User: A tryptophan in one of the target's helices lies at the heart of this binding site. The target is a 3-hydroxyacyl-CoA dehydrogenase NAD-binding domain-containing protein from an unclassified Mesorhizobium, possibly just one domain of it.

Target sequence: MRIACIGTGAIGANWVAMFITGTHEVTAWESDAGLAGSSIGRLDRYEPQLRELQMPTVRSRLRLCVSLGEAVAEAELVQENAPEQIDLKRALVREIASLAPLDSIIASSTSGLLPADIASDIPNPGRLLVAHPFFPPHLRDRRHT

Starting minibinder, 82 residues: PSKAEMRRRQIEMARFIAVKHHRRTTRLMRRLEELERQLREVRAAGRSEASRRERRMLEHKISVIEDQIEAAGGGVRIELAD

The two are predicted to dock like this:
């Protein structure tokens, strides 16, 4: 499966790590140059633990893209990890919908925004689902720092 | 794509994501709960040197499991837009 991960902050890098433990081809893109630059370091942090779990990552399945369009062009699934702000997520989802295949599914990592509100301005809002990761309470604080 | 086709793809992708998270985290979460139960029992049992050593060992094991849960992506909640 071809999977695009959009946003490579703490949550997004974790989605990338999870997907590259399988047979999937993963593209990633991040608009913030600082977060883009730190994404490899975040993956380096997860790999020893995933290896201990018998889920080794395969970095050759990951391609870091220079544009959103490149990342989503052939994606079957687009995992969206923008900041938890409705205006940013709606704008990004609108852009993804215009650039990705029409039959691609868009998964948002939102914890508190409604799927209908995020997808309100795209032509086929049924493409969107919410896939919200959750952790034990003190891990939750750690992931948001 | 028709509405029905899009709904089938949406459900298929939701299942894919849920299965990936469930396989990785269910075992770890159960192990964490078990270790936390053991730690509570050791804390209730007293303050001997053996008890303090066992508490530190359990706290270390809990920390390792928590790092593994973080790396594995935690649990996931799925909501469909419909």
């Amino acid at each position: 499966m071809r999977i695009a991960c959009i946003g490579t902050g703490a949550i997004g890098a974790n989605w990338v790590a999870m997907f590259i433990t399988g047979t999937h081809e993963v593209t990633a893109w991040e608009s913030d140059a600082g977060l883009a630059g730190s994404s490899i370091g975040r993956l380096d942090r997860y790999e020893p633990q995933l290896r201990e779990l018998q889920m080794p990552t395969v970095r050759s399945r990951l391609r870091l893209c220079v544009s959103l369009g490149e990342a989503v062009a052939e994606a079957e699934l687009v995992q969206e990890n923008a900041p938890e702000q409705i205006d940013l997520k709606r704008a990004l989802v609108r852009e993804i919908a215009s650039l990705a295949p029409l039959d691609s599914i868009i998964a948002s990592s939102t914890s508190g925004l409604l799927p209908a509100d995020i997808a309100s301005d795209i032509p086929n809002p049924g493409r969107l689902l919410v896939a919200h990761p959750f952790f034990p309470p003190h891990l939750r604080d750690r992931r948001h720092t | 794509p028709s509405k029905a086709e899009m709904r089938r793809r949406q459900i298929e992708m939701a299942r894919f994501i849920a299965v990936k998270h469930h396989r990785r985290t269910t075992r770890l979460m159960r192990r964490l709960e078990e270790l936390e139960r053991q730690l509570r029992e050791v804390r209730a049992a007293g303050r001997s040197e053996a008890s303090r050593r066992e508490r530190r060992m359990l706290e270390h094991k809990i920390s390792v499991i928590e790092d593994q849960i973080e790396a594995a992506g935690g649990g996931v909640r799925i909501e469909l837009a419909d």

How does the binder sit?

Reply: Its first helix lies across target Trp15, Met18 and Leu77, its second meets target Tyr46 and Gln49, and its closing strand pairs with the target's strand through backbone hydrogen bonds. All structures and effects here come from comparing computed models, with nothing measured. Every mutation is in the binder, and each variant builds on the running best.

User: Is valine in place of Ile17, with tyrosine for Val64, phenylalanine for Ala71 and aspartate for Gly73, a predicted upgrade?

Reply: No, it's a large downgrade, and the model cannot place the binder reliably. Ile17 originally rests against target Trp15, Leu77 and Ala131, and Ala71 against target Tyr46 and Gln49. Valine may underfill the first spot or phenylalanine crowd the second, but no single mutation can be blamed.

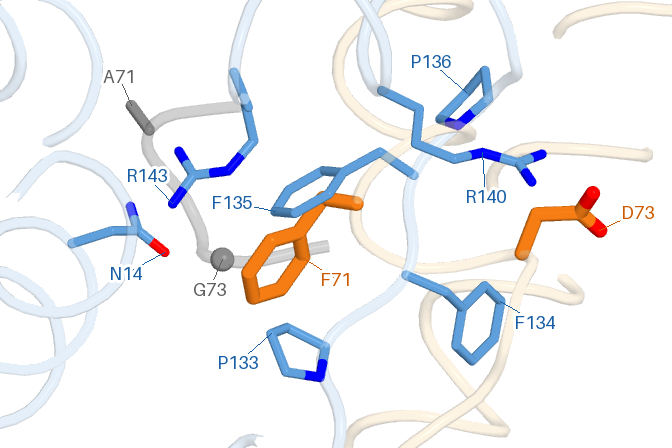
Phenylalanine for Ala71 and aspartate for Gly73, laid onto the earlier pose near target Asn14 and Phe135, with old side chains gray, new ones orange and target residues blue. These views use one predicted model apiece and draw its polar contacts as dashes; only those that persist from model to model count as bonds in the text.

User: Does leucine in place of Ala14, with glutamate for Asp67, glutamine for Glu70 and glycine for Ala71, improve binding, or is it a liability?

Reply: It's a predicted liability. Leu14 settles against target Leu129 and Glu67 finds new salt bridges, but Gln70 forfeits those with target Arg45 and Arg143. Gly71 also leaves target Tyr46 and Gln49, and glycine may loosen the helix.

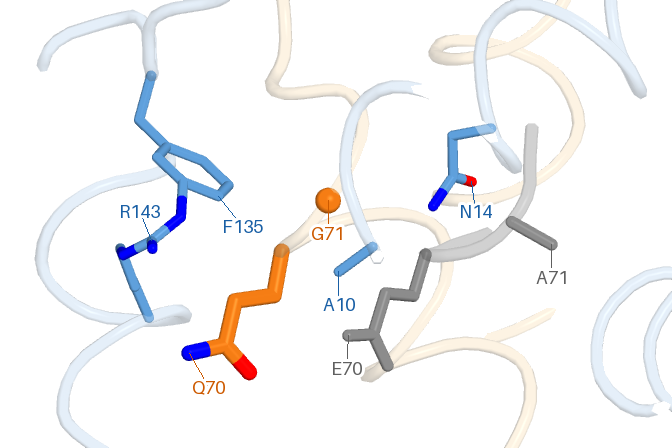
Glutamine for Glu70 and glycine for Ala71 near target Asn14, Phe135 and Arg143, with the old binder laid onto the new pose.

User: Is binding preserved, improved or reduced with isoleucine in place of Met6 and phenylalanine in place of Met29?

Reply: Improved, the prediction says, so this becomes the running best. Ile6 keeps target Asp103 and Arg127 and adds Asn124 and Gly126, while position 29 moves from target Pro136 to Phe134. Stiffer hydrophobic side chains may settle more readily than flexible methionines, though the two share the credit.

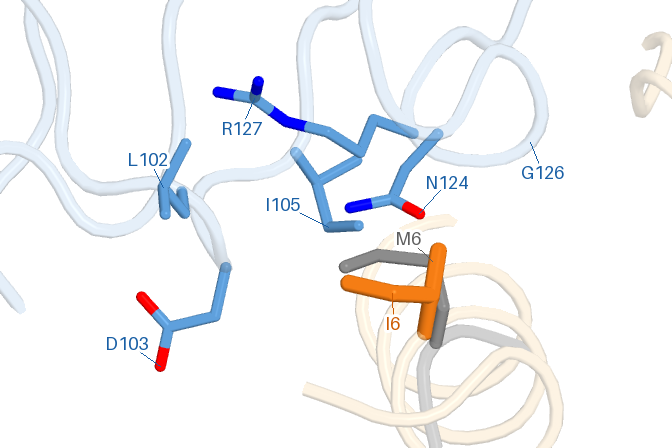
Isoleucine for Met6 beside target Asp103, Asn124, Gly126 and Arg127.

User: Say whether tyrosine in place of Glu66 raises binding.

Reply: It doesn't; predicted binding is flat, and Glu66 stays. Tyrosine still touches target Pro136 and hydrogen-bonds to His138, though it loses Leu139. The negative charge seems dispensable.

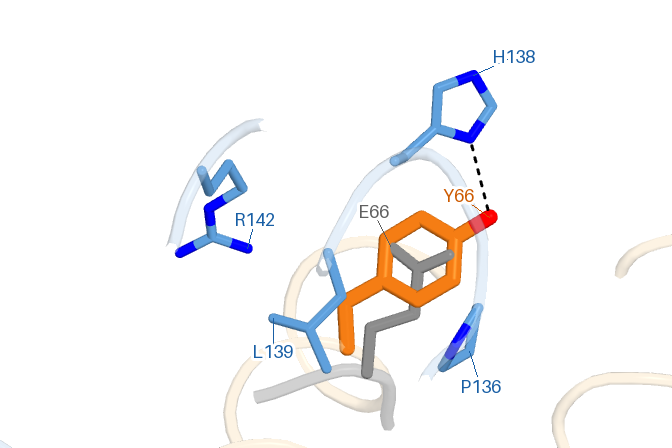
Tyrosine for Glu66 near target Pro136, His138 and Leu139.

User: What does serine in place of Gln68, with leucine for Ala71, histidine for Arg77 and glutamate for Leu80, do to the interaction?

Reply: It greatly loosens the modelled interaction. Ser68 trades target Leu53 for a hydrogen bond to Gln49, and Leu71 retains only target Tyr46. His77 keeps the strand pairing but loses the bond to the backbone of target Ser111. Glu80 scarcely reaches target Leu129, a greasy neighbour that probably suits leucine better.

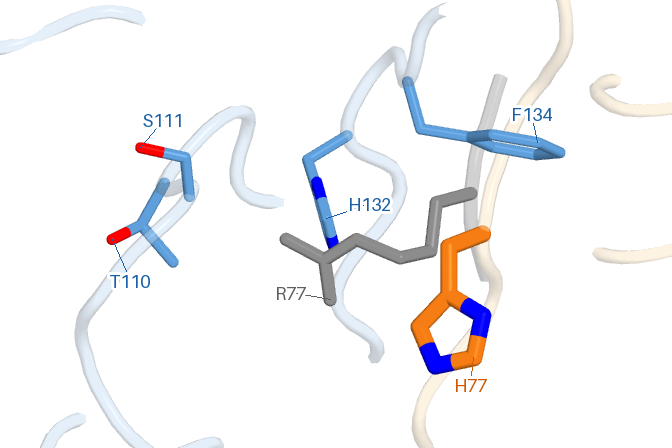
Histidine for Arg77 beside target Ser111, His132 and Phe134.

User: How is the bound state affected by proline in place of Arg24, aspartate for Glu66, alanine for Gln68 and glutamine for Ala71?

Reply: It is predicted to be strongly destabilised, with no dependable placement left. In the running best, Arg24 lies against target Met18 and Met55 and hydrogen-bonds to Thr21. Proline cannot make that bond and tends to kink helices, making it one suspect among several.

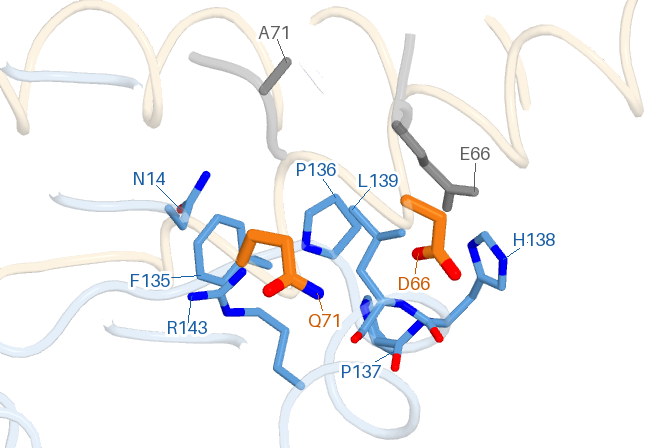
Glutamine for Ala71 and aspartate for Glu66, laid onto the earlier pose near target Asn14, His138 and Leu139.

User: Is leucine in place of Gln10, with isoleucine in place of Ala71, an upgrade?

Reply: No, it's a steep predicted downgrade, again without a trustworthy pose. Gln10 hydrogen-bonds to the backbone of target Gly126 and Leu128, which leucine's side chain cannot do. Branched isoleucine may also fit poorly where Ala71 meets target Tyr46, Gln49 and Leu50.

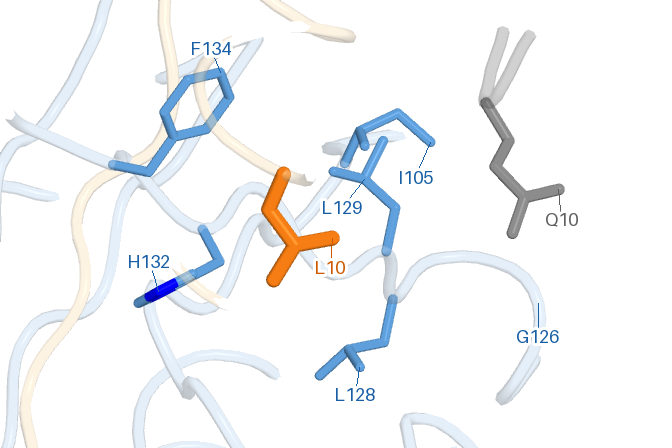
Leucine for Gln10, laid onto the earlier pose near target Gly126, Leu128 and Leu129.

User: Does aspartate in place of Pro1, with leucine for Ile6, glutamate for Gln10 and valine for Ala72, help or hurt?

Reply: It's a serious liability in the model. Asp1 lets go of target Leu102 and Asp103, Leu6 keeps only target Arg127, and Val72 remains marginal. Glu10 still touches target Leu129 but loses the backbone bonds, plausibly because a carboxylate has no hydrogen to donate to carbonyls.

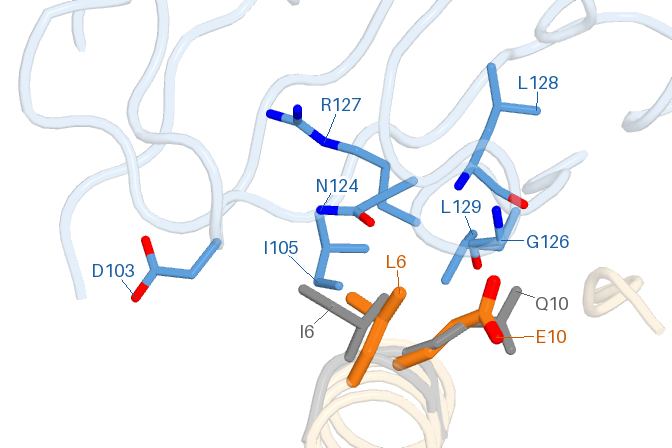
Leucine for Ile6 and glutamate for Gln10 near target Gly126, Arg127 and Leu128.

User: Is binding preserved, improved or reduced with arginine in place of Glu54?

Reply: Improved, as computed, and Arg54 joins the running best. Neither side chain steadily touches the target. Binder Glu79 gains contact with target Pro115 elsewhere, but the contacts don't really explain the result.

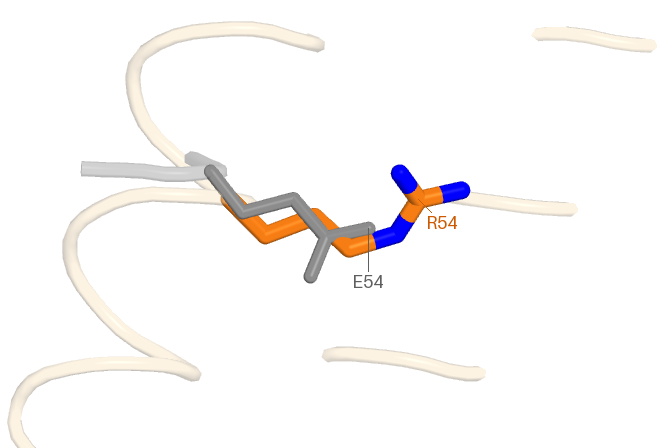
Arginine for Glu54, with no target residue close enough to draw.

User: Say whether leucine in place of Ile17, with valine for Lys20, proline for Ile69 and leucine for Ala72, raises binding.

Reply: It doesn't; it lowers predicted binding. Leu17 exchanges target Ala131 for Phe19, Val20 keeps target Met18 and Phe19, and Leu72 reaches target Asn14 and Tyr46. Pro69, however, loses target Pro136 and may distort the second helix.

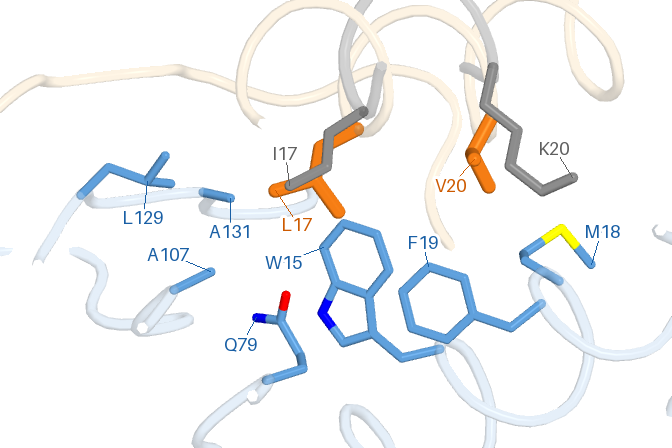
Leucine for Ile17 and valine for Lys20 near target Trp15, Met18 and Phe19.

User: What does glycine in place of Arg31, with aspartate for Ser63, valine for Ile65 and isoleucine for Gln68, do to the interaction?

Reply: It tightens the predicted interaction, and all four enter the running best. Position 68 moves from target Leu53 to Tyr46 and Leu50, a hydrophobic patch well matched to isoleucine. Val65 newly meets target Gln49, while Gly31 and Asp63 make little or no contact. Better seating of the second helix is a plausible cause, though no mutation is isolated.

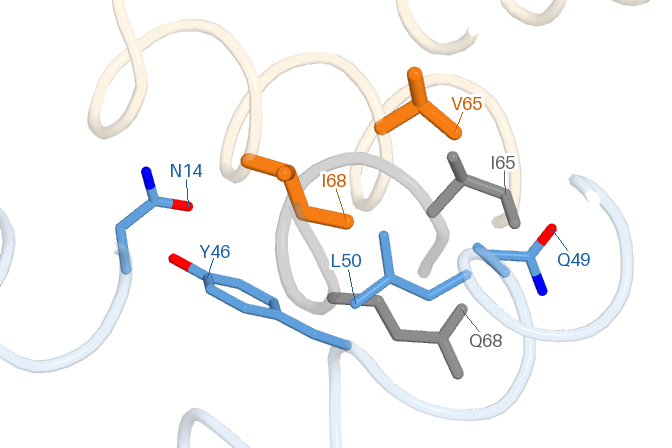
Isoleucine for Gln68 and valine for Ile65 near target Tyr46, Gln49 and Leu50, with the old binder laid onto the new pose.

User: How would you characterise the impact of aspartate in place of Glu36 on the bound state?

Reply: The modelled bound state is essentially unaltered, so Glu36 stays. The shorter acid still forms the salt bridge with target Arg142.

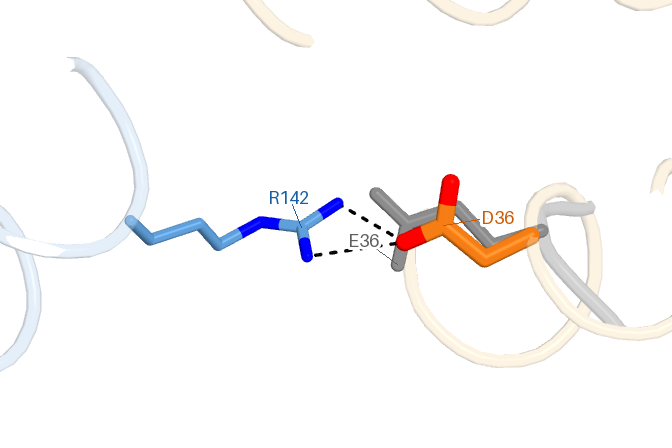
Aspartate for Glu36 beside target Arg142.

User: Is arginine in place of Glu66, with valine in place of Glu79, an upgrade?

Reply: No, it's a predicted sideways move, and neither is kept. Glu66 by now only grazes target Arg143, whereas arginine bonds to the backbone of target Thr145. Val79 keeps target Pro115 and the pairing with Val130, but binder Ala81 loses its pairing with target Leu128. Gains and losses may cancel.

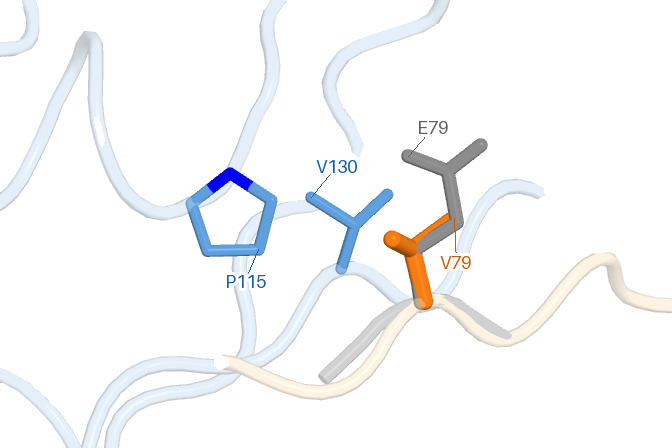
Valine for Glu79 beside target Pro115 and Val130.

User: Does glutamine in place of Phe16, with leucine for Lys20, phenylalanine for Leu28 and asparagine for Asp67, improve binding?

Reply: It's a major predicted liability. Phe16 nestles among target Met1, Ile3, Phe19, His24 and Leu77, and polar glutamine retains only Met1. Asn67 loses the salt bridge with target Arg45. Leu20 keeps its neighbours and Phe28 adds target Leu50 and Leu53, so the vacated hydrophobic patch is the likeliest cause, though unproven.

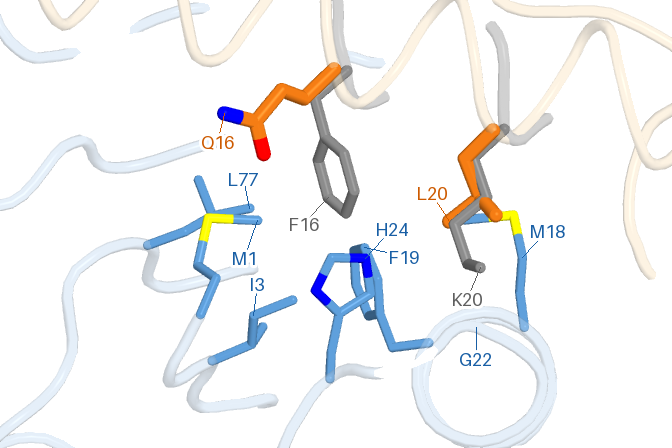
Glutamine for Phe16 and leucine for Lys20 near target Met1, Ile3, Met18 and Phe19.

User: Is binding preserved, improved or reduced with glutamine in place of Glu36?

Reply: Preserved, by the prediction, and the running best stands. The salt bridge to target Arg142 disappears, but binder Glu33 takes it over, which may compensate.

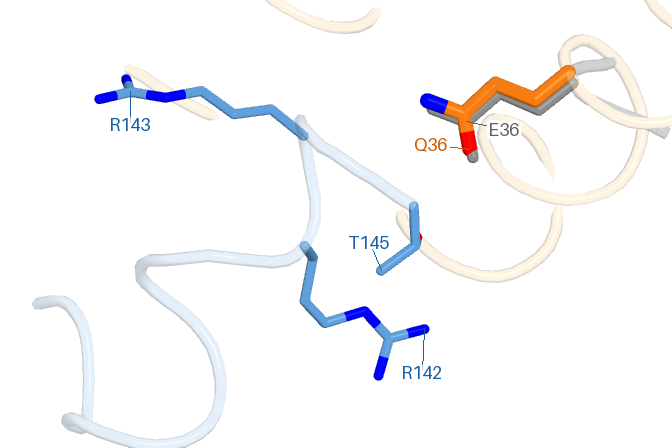
Glutamine for Glu36 near target Arg142, Arg143 and Thr145.

User: Say whether lysine in place of Arg9, with alanine for both Val19 and Lys20 and threonine for Ser51, raises binding.

Reply: It doesn't; computed binding falls. Lys9 keeps target Ile105 and the salt bridge with Asp103, and binder positions 19 and 51 stay clear of the target. Ala20 holds target Met18 but loses Phe19, and the binder's tail slips off target Pro115. Either loss could contribute.

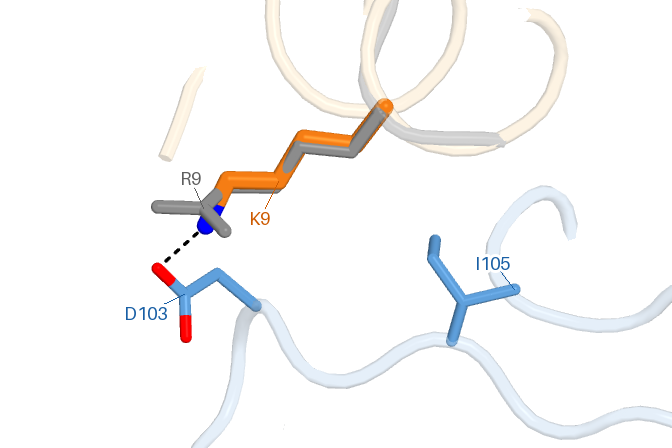
Lysine for Arg9 beside target Asp103 and Ile105.

User: What does aspartate in place of Glu79 do to the interaction?

Reply: Nothing notable; the predicted interaction holds, and Glu79 stays. Aspartate still touches target Pro115 and pairs with Val130. That pairing uses the backbone, which may explain why valine is tolerated too.

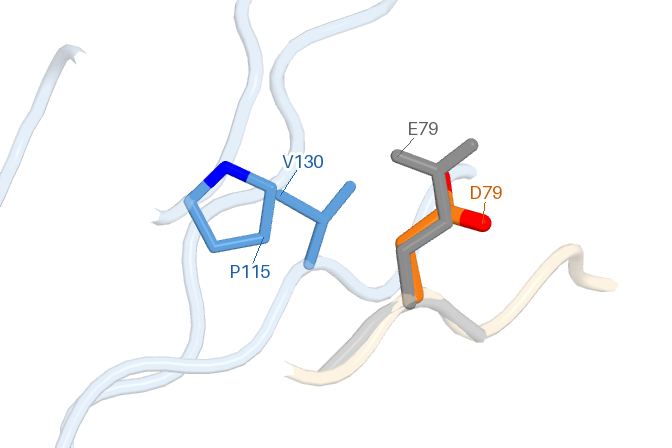
Aspartate for Glu79 beside target Pro115 and Val130.

User: How is the bound state affected by aspartate in place of Glu66 and serine in place of Val76?

Reply: It is destabilised in the model. Asp66 gives up only a marginal contact, whereas Ser76 loses valine's snug fit against target Ala131 and His132. Since position 66 accepts other residues, serine is the likelier culprit, being smaller, polar and less inclined to form strands.

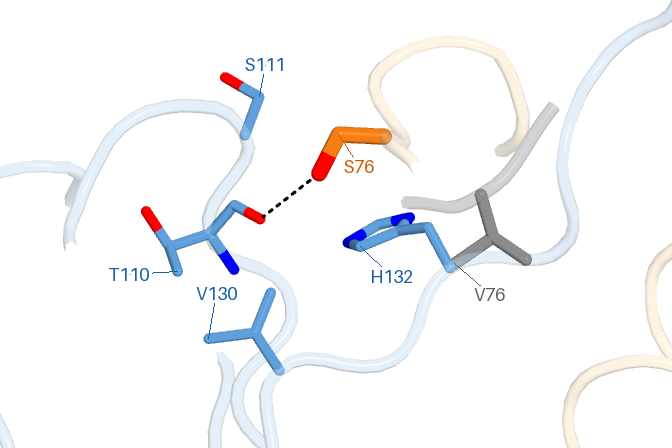
Serine for Val76 near target Val130 and His132, with the old binder laid onto the new pose.

User: Is aspartate in place of Glu70 an upgrade?

Reply: No, it's a sideways move in the prediction, so Glu70 stays. Aspartate loses the salt bridge with target Arg143 and just brushes Phe135, suggesting that this bridge matters little here.

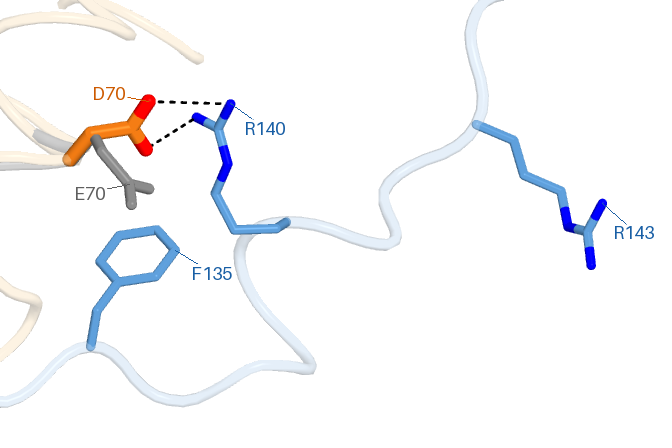
Aspartate for Glu70 near target Phe135, Arg140 and Arg143.

User: Which design is best overall?

Reply: The one carrying Ile6, Phe29, Gly31, Arg54, Asp63, Val65 and Ile68. It is predicted to bind far better than the start, with a confidently modelled interface.

Final sequence: PSKAEIRRRQIEMARFIAVKHHRRTTRLFRGLEELERQLREVRAAGRSEASRRRRRMLEHKIDVVEDIIEAAGGGVRIELAD

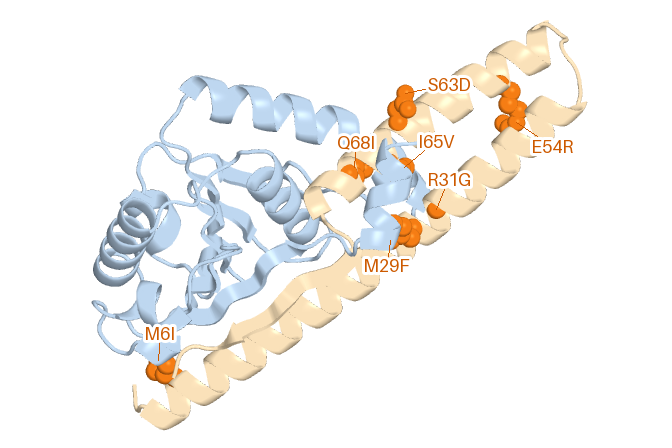
The whole final complex, with the target pale blue, the binder pale orange and side chains that differ from the start as orange spheres.

User: What does this target want from a binder?

Reply: The predictions favor a hydrophobic face on the first helix: aromatic Phe16 against target Ile3, Phe19 and Leu77, Ile17 against target Trp15, and a long side chain at 20 over target Met18 and Phe19. Nearby, they favor Ile6, a hydrogen-bond donor like Gln10 for the target's backbone, and a positive charge at 9 facing target Asp103.

On the second helix, they favor hydrophobic Ile68 against target Tyr46 and Leu50, Asp67 opposite target Arg45, and alanine at 71, where every replacement comes in a poorer variant. Arg54 helps for unclear reasons. The binder's strand should pair along target Leu128 to Phe134, with hydrophobic residues at 76 and 80. Binder positions 36, 66 and 79 look forgiving, and 70 accepts either acid.

The predictions argue against helix prolines, bulk at 71, polar residues at 16, 76 or 80, and losing the donor at 10. Most of these position-by-position lessons are inferred from mutations made together.